# Pairing a minibinder with a Uma2 family endonuclease

An exposed protein surface that mixes backbone hydrogen-bonding groups, greasy side chains and charges is awkward to bind, because a partner has to cover the nonpolar parts without stranding the polar ones away from water. This site on a Uma2 family endonuclease from Aphanizomenonaceae posed that problem for an 81-residue minibinder.

Target sequence: MPFYAIYEVEKSSVEVYHLVDGKYEKMPANERGHFPIPPMGVELGIQQDTEIPCLRWWTRDGEMLLTGNERADEQQRRADEQQQRADQERQQKEKLAAYLKSIGVNPDEIP

Starting binder: QDELEEFLKYIRKFKKLAEKNGLPLEFQDVELPDGNYILEFIGYARDPNDPGSYREYVFFFYVEKSIAAKYKKFAKEILAQ

Co-folded model of the target and the binder:
């Protein structure tokens, strides 16, 4: 186990430990208050913009990484939006076809 | 082989510790920009000096994408037991 973290939720404090020569040593935070994990190329840090701050992973550029569950939820939301758009397009086509029939035009004969 | 068995030994140890605290060990994965993964296990413990407070212990492993599905599958099987 090369690394672990302790997050004190009520205190919003984080400690990160790295295994060195059989002992866990506390790692320093950077200027952002994050903990760089060099082998992984990312940082561990608290997300501050939520009602209850939580521990997250960040790129070195400051972008927060999503969990697998969050990515699945985002994919589902995008699929729902695509379906809604398709439904609206179908309804508009149905309205046009109904209008054309009401004035004596066969919608299947229009290019 | 031996790396996977060592990983699973840790997960079993973490699960037993979480059971002693009365809360289940939680699992998440995070995809990294290089396509590899962090497998993250979150355990909870009460602060013995402040019983109204709790700590999250976050154990995490860097895993190459080629083996991540296998590691996740076996870890989830252990946690479901």
């Amino acid at each position: 186990m090369p690394f672990y973290a302790i997050y004190e939720v009520e205190k919003s404090s984080v400690e990160v430990y790295h295994l060195v020569d059989g002992k866990y040593e506390k790692m320093p935070a950077n200027e952002r208050g994050h903990f760089p994990i060099p082998p992984m190329g990312v940082e561990l840090g608290i997300q501050q913009d939520t009602e209850i701050p939580c521990l997250r992973w960040w790129t070195r550029d400051g972008e927060m990484l999503l969990t697998g569950n969050e990515r699945a939820d985002e994919q589902q939301r995008r699929a729902d939006e695509q379906q809604q758009r398709a439904d609206q397009e179908r309804q508009q086509k149905e309205k046009l076809a109904a209008y054309l029939k009401s004035i004596g035009v066969n919608p299947d004969e229009i290019p | 082989q031996d790396e996977l068995e060592e990983f699973l030994k840790y997960i079993r140890k973490f699960k037993k510790l979480a059971e002693k605290n009365g809360l289940p060990l939680e699992f998440q994965d995070v995809e990294l920009p290089d396509g590899n993964y962090i497998l993250e296990f979150i355990g909870y413990a009460r602060d013995p000096n402040d019983p109204g407070s709790y700590r999250e212990y976050v154990f995490f492993f860097y895993v190459e994408k080629s083996i991540a599905a296998k590691y996740k599958k076996f870890a989830k099987e252990i946690l479901a037991q």

All structures here, like all gains, losses and ties, were computational estimates rather than measurements. Each mutant was made from the running best, initially the starting binder, and every substitution was in the binder.

## 1. L32->S + E56->R

L32, in the binder's first strand, rested against target V42. E56, in the third, paired its backbone with target Y7 and touched Y7 and V9. Judged against the running best, the mutant conferred greatly diminished predicted binding and was dropped.

No reliable bound arrangement emerged. Serine probably gave up useful hydrophobic contact, though arginine may have contributed to the loss.

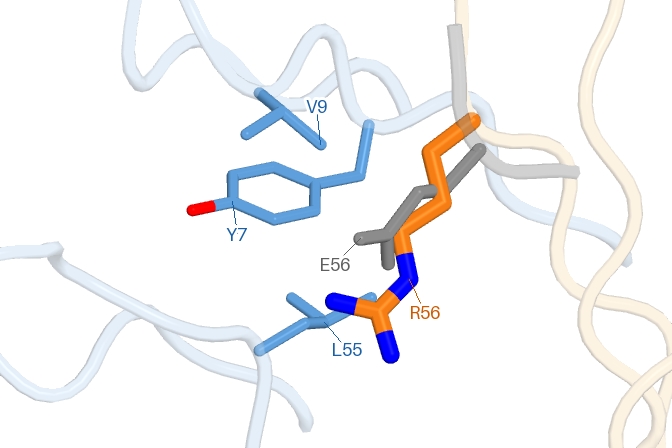
E56->R near target Y7, V9 and L55, with the old side chain gray, the new one orange and target residues blue. In every panel, a dashed line is a polar contact in that particular model; the text counts only contacts that most of the models share.

## 2. E31->V + F60->R

First-strand E31 only grazed target L65, L66 and R71, whereas third-strand F60 nestled among target F3, Y4, I37, M40 and W57. Once both substitutions were in, computed affinity was far lower.

The binder could not be placed with confidence. Putting a charge into that hydrophobic cluster was the likelier cause, and the starting binder stayed.

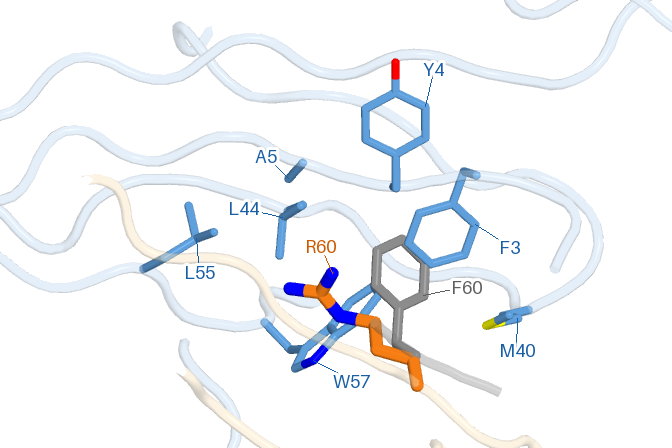
F60->R among target F3, Y4, M40 and W57.

## 3. Y54->R + F61->W

Both positions lay in the third strand, where Y54 brushed target Y7 through E10 and F61 skimmed target M1 and M40. With these substitutions, the binder was predicted to grip better, and it became the running best.

R54 lay against target V9, paired backbones with it and made a backbone hydrogen bond to target E10. W61 hardly reached target M40. Binder Q28 and S53 lost their respective contacts with target T67 and E10. Longer strand pairing, with a positive charge beside an acidic residue, plausibly explained the gain, although neither substitution was tried alone.

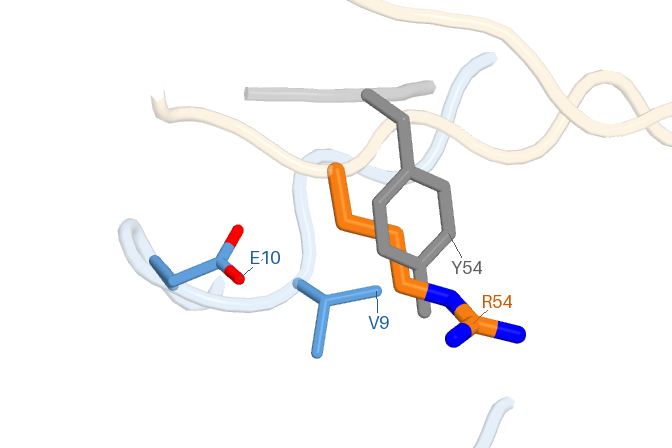
Y54->R beside target V9 and E10.

## 4. R54->K + V58->Y

R54 engaged target V9 and E10, while V58, further along the strand, paired backbones with target A5. The substitutions seemed to leave modelled affinity intact and were not kept.

K54 still held target V9 but lost the bond to E10. Y58 added contacts with target Y7 and L55, while binder F60 lost a backbone bond to target F3. Gains and losses may have cancelled, with lysine preserving a useful charge.

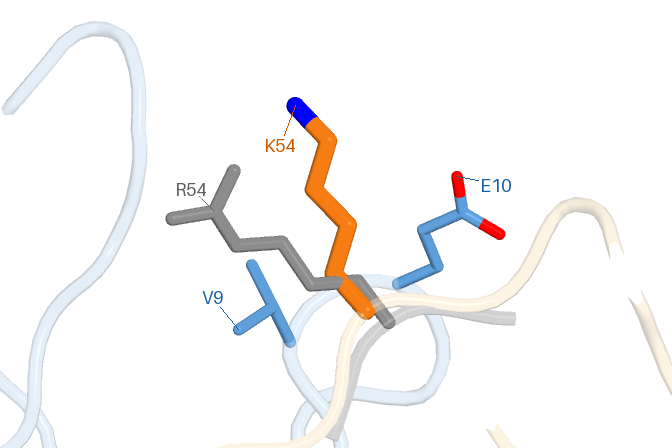
R54->K beside target V9 and E10.

## 5. E6->Y + R55->Y

E6, in the first helix, had no lasting target contact. Third-strand R55 leaned on target I6 and formed a salt bridge with target E8. Compared with the running best, the mutant conferred essentially no change in expected binding and was set aside.

Y6 stayed out of the interface, while Y55 touched and hydrogen-bonded to target E8, perhaps compensating for the salt bridge.

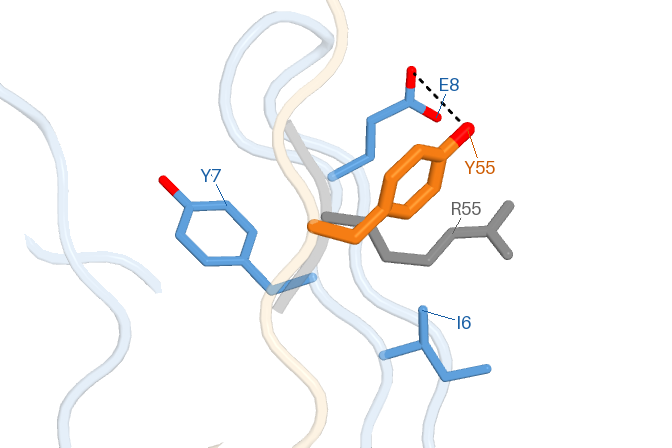
R55->Y near target I6, Y7 and E8.

## 6. V30->I + R55->Y

First-strand V30 sat against target W57, L65 and T67, and R55 again started out bridged to target E8. Once the pair was in the sequence, predicted affinity was about unchanged, so the running best stood.

I30 kept target W57 and L65 but not T67, and Y55 repeated its hydrogen bond to target E8. The extra carbon at position 30 apparently fitted without adding much.

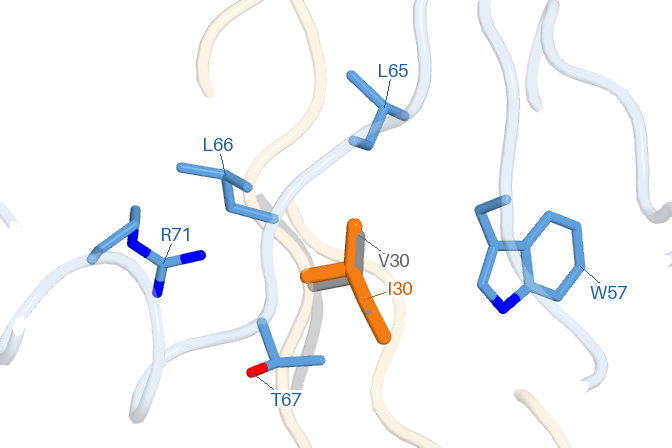
V30->I near target W57, L65 and T67.

## 7. E40->V + Y57->I

Second-strand E40 hydrogen-bonded to target W57, and third-strand Y57 rested on target I6. With both replaced, the modelled binder gripped about the same, and neither change was retained.

V40 made nonpolar contact with target W57, while I57 left target I6 and only brushed A5. Tryptophan offers both an NH group and a greasy ring, which may explain why either partner served.

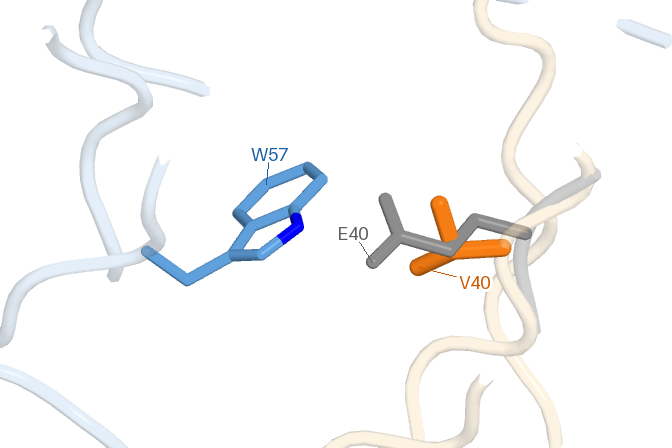
E40->V beside target W57.

## 8. R54->Q + E56->Y

R54 held target V9 and E10, and E56 lay paired with target Y7. These substitutions seemed to diminish computed affinity and were discarded.

Both positions kept their strand pairing, and Y56 also reached target V9. Q54 lost the bond to target E10, but so had lysine in a neutral mutant. Losing the positive charge was therefore a better suspect, though tyrosine could not be cleared.

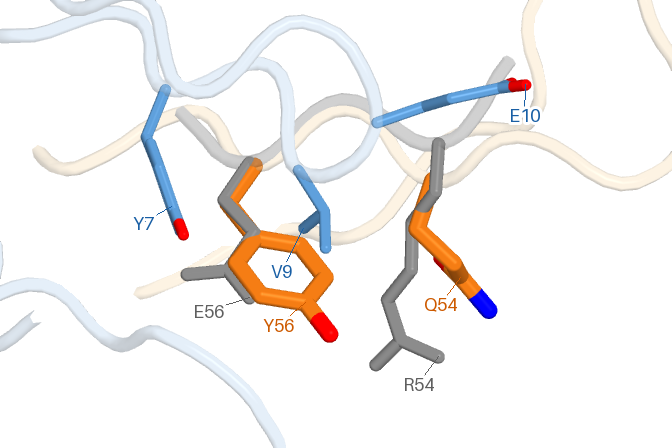
R54->Q + E56->Y along target Y7, V9 and E10.

## 9. R54->N + V58->A

R54 contacted target V9 and E10, and V58 paired with target A5. Judged against the running best, this mutant conferred weaker predicted binding and was not adopted.

Both backbone pairings survived, but N54 no longer pressed against target V9 or bonded to E10, and binder F60 lost its bond to target F3. A short, neutral side chain probably served position 54 less well, with alanine possibly adding to the cost as a poorer strand former.

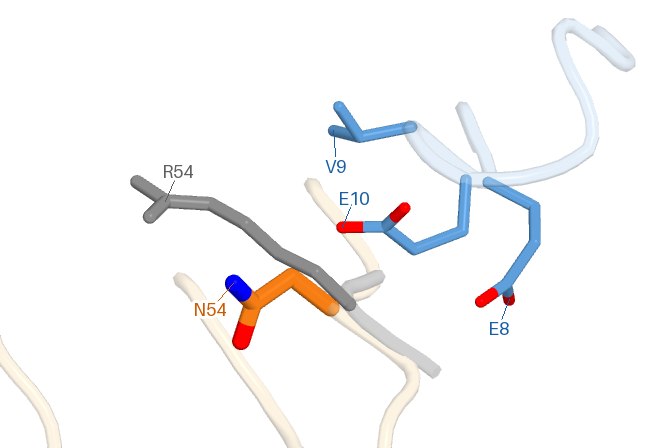
R54->N near target E8, V9 and E10.

## 10. E31->Y + Y62->I

In the running best, E31 formed a salt bridge with target R71, and third-strand Y62 covered target M40. Once both were replaced, expected affinity was much lower, and the mutant was dropped.

There was no trustworthy complex to inspect. The missing salt bridge, the bulk of tyrosine or isoleucine's branching next to the backbone could each have mattered.

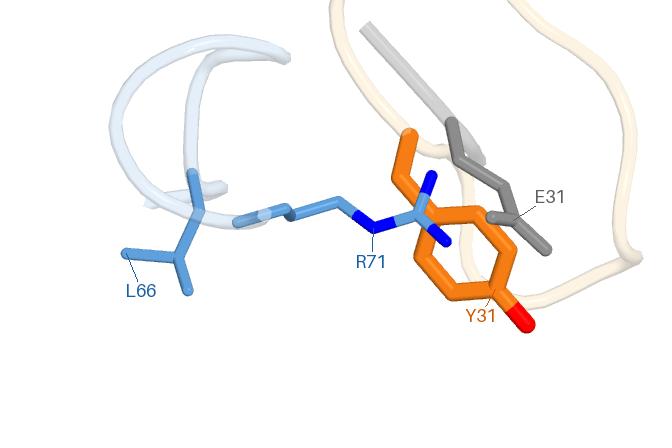
E31->Y near target L66 and R71.

## 11. D29->S + F60->H

First-strand D29 shared a backbone hydrogen bond with target G68, while F60 paired with target F3 and filled the hydrophobic cluster. With these substitutions, the binder was predicted to grip far worse, and neither was kept.

No convincing binding geometry was found. Histidine is aromatic but much more polar than phenylalanine, so it probably suited those surroundings poorly. Serine's share was unresolved.

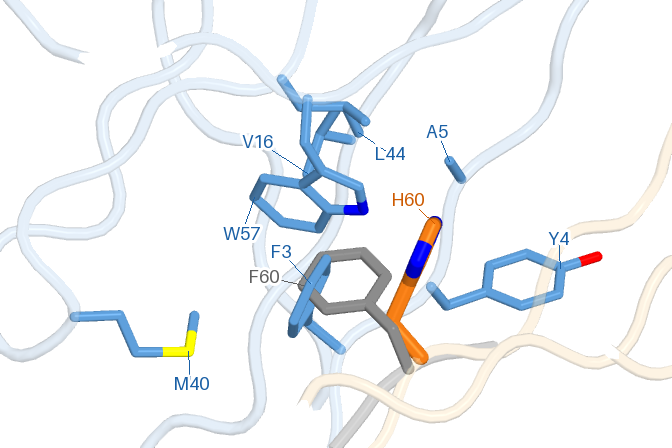
F60->H among target F3, Y4, M40 and W57.

## 12. G22->R + E56->Q

G22 sat in a loop without persistent target contact, and E56 lay against target Y7, backbone to backbone. The pair seemed to enhance predicted affinity and was carried forward.

R22 made no steady contact either, and Q56 did what glutamate had done. Binder Y10 shifted from target P2 to M1, which binder F59 also reached. These contacts did not clearly explain the gain. Both substitutions made the binder more positive, which might have suited a site containing target E8 and E10.

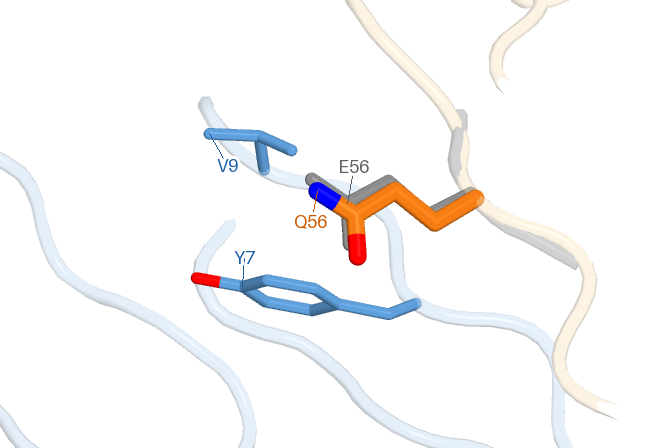
E56->Q beside target Y7 and V9.

## 13. F41->I + Y62->L

Second-strand F41 had no regular contact with the target, and Y62 rested on target M40. Relative to the running best, the mutant conferred improved computed binding and took its place.

I41 remained outside the interface, and L62 still touched target M40. Leucine may have fitted the methionine better, or I41 may have helped the binder's own fold, but the contacts could not distinguish these ideas.

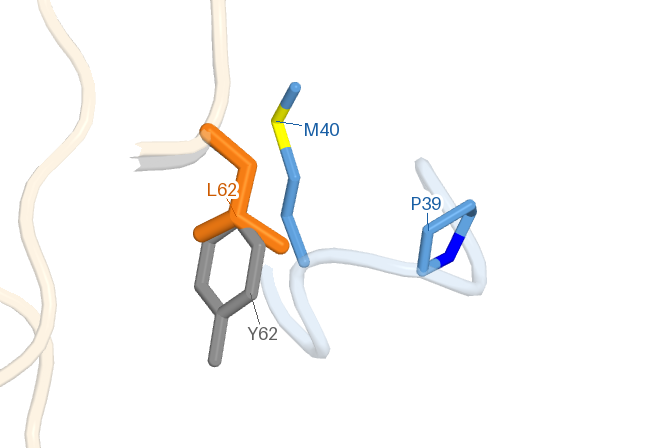
Y62->L beside target P39 and M40.

## 14. R55->E + Y57->E

R55 was salt-bridged to target E8, and both it and Y57 touched target I6. Once the glutamates were in, modelled affinity was far lower, and they were rejected.

E55 still lay against target I6 and E8, now placing like charges together. E57 merely grazed target A5, and binder F60 lost its bond to target F3. Since uncharged replacements had been tolerated at both positions, repulsion was the likely problem.

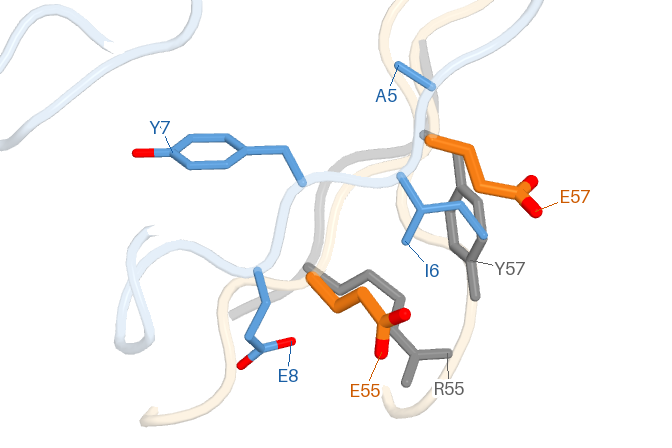
R55->E + Y57->E along target A5, I6, Y7 and E8.

## 15. Y10->H + E31->L

Y10, in the first helix, lightly touched target P2, and E31 bridged to target R71. With this pair, the binder was expected to grip about as well, so the running best stayed.

H10 had no stable contact, and L31 lay against target R71. Nonpolar contact with arginine's long side chain may have offset the lost salt bridge.

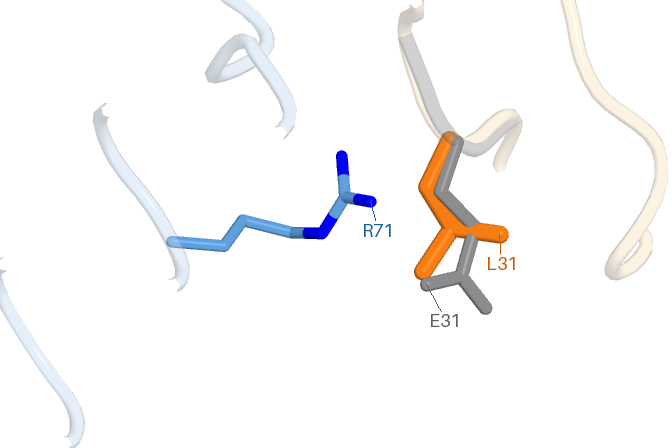
E31->L beside target R71.

## 16. Y10->H + S53->R

Y10 skimmed target P2, and loop residue S53 scarcely reached target E10. The substitutions seemed to leave predicted affinity intact and were not taken up.

This time H10 touched target M1. R53 reached target E10 and K11, so attraction to the glutamate may have been balanced by repulsion from the lysine.

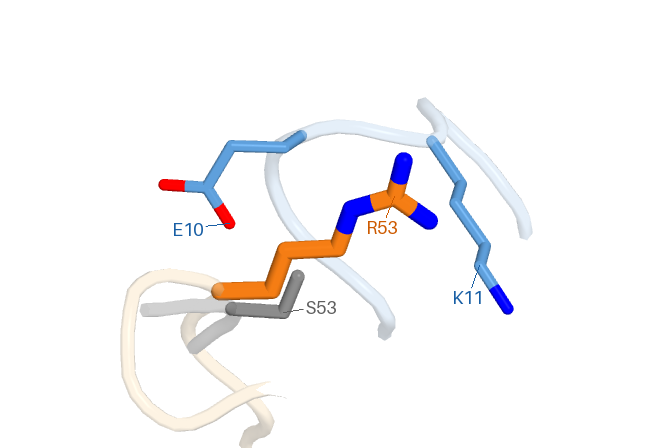
S53->R near target E10 and K11.

## 17. P24->T + A45->V

Neither P24, in a loop, nor A45, in the second strand, contacted the target consistently. Judged against the running best, the mutant conferred diminished binding in the prediction and was dropped.

The new residues also stayed out of the interface, yet binder R54 and F60 lost their backbone bonds to target E10 and F3, respectively. An indirect change in the binder's shape was a possible cause.

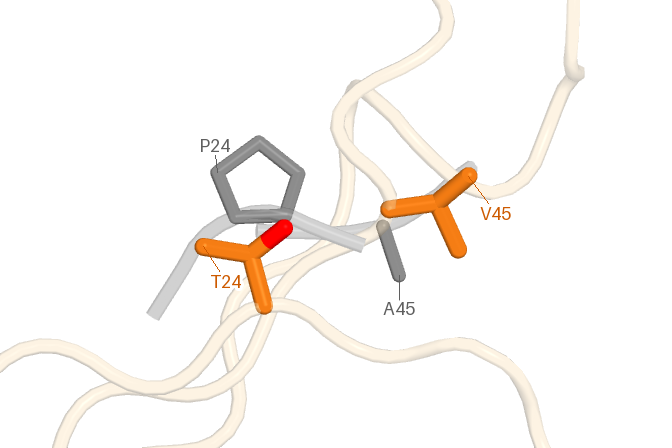
P24->T + A45->V, with no target residue near enough to be drawn.

## 18. D29->N + F60->S

D29 bonded to the backbone of target G68, and F60 occupied the cluster around target M40 and W57. Once both substitutions were present, computed affinity was lower, and the running best held.

N29 and S60 kept the backbone bonds to target G68 and F3, but all of the ring's packing vanished, which probably drove the loss. The milder penalty than in the arginine and histidine mutants suggested that a gap might cost less than burying a large polar group.

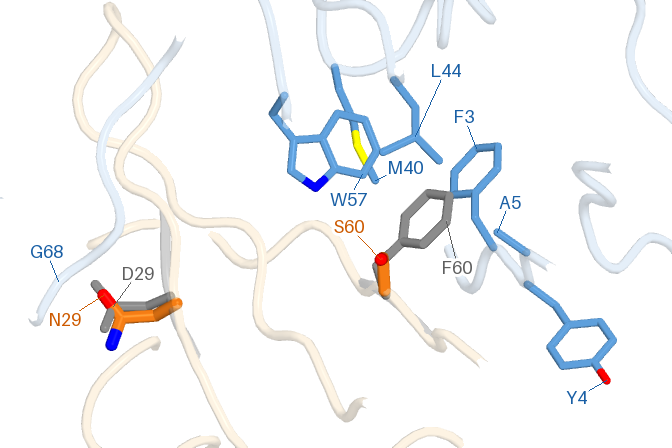
D29->N + F60->S with target F3, Y4, M40, W57 and G68.

## 19. F60->Y + L62->I

F60 contacted target F3, Y4, I37, M40 and W57, and L62 also leaned on M40. With these substitutions, the binder was modelled as gripping far worse, and they were discarded.

Y60 reached target L44 but lost I37 and M40. I62 kept target M40, while binder I38 lost it. The added hydroxyl may have displaced the ring, but isoleucine at 62 had also featured in mutant 10, so either substitution could have been responsible.

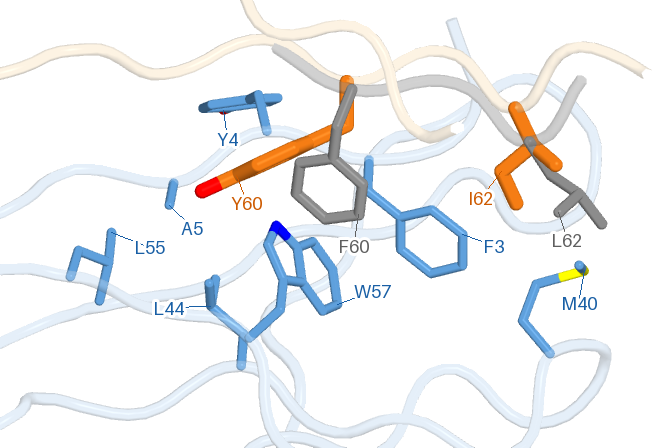
F60->Y + L62->I among target F3, Y4, M40, L44 and W57.

## What this target wanted from a binder

The best design overall was mutant 13, carrying G22->R + F41->I + Y54->R + E56->Q + F61->W + Y62->L. Its predicted binding was far better than the starting binder's, with a confidently modelled interface.

Final binder: QDELEEFLKYIRKFKKLAEKNRLPLEFQDVELPDGNYILEIIGYARDPNDPGSRRQYVFFWLVEKSIAAKYKKFAKEILAQ

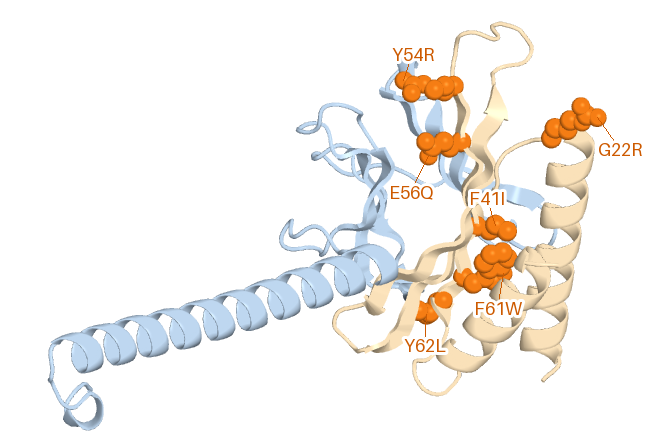
The final complex, with the target pale blue, the binder pale orange and side chains that differ from the start as orange spheres.

The predictions favored a binder strand whose positions 54, 56, 58 and 60 paired with the backbones of target V9, Y7, A5 and F3. At its hydrophobic end, they favored phenylalanine at 60 and leucine at 62, with binder V30, L32 and I38 covering the patch around target M40, V42, W57 and L65. At its acidic end, near target E8 and E10, they favored a long, positive side chain at 54, arginine or tyrosine at 55, and glutamine at 56, which arrived together with R22. Binder positions 31 and 40 accepted leucine and valine, respectively, in place of glutamate.

They disfavored polar or charged groups at 60, glutamates at 55 and 57 together, neutral amides at 54, both mutants with isoleucine at 62, and serine at 32 combined with arginine at 56. Even changes outside the interface could lower predicted affinity. Because substitutions always came in pairs, each single-position preference remained an inference.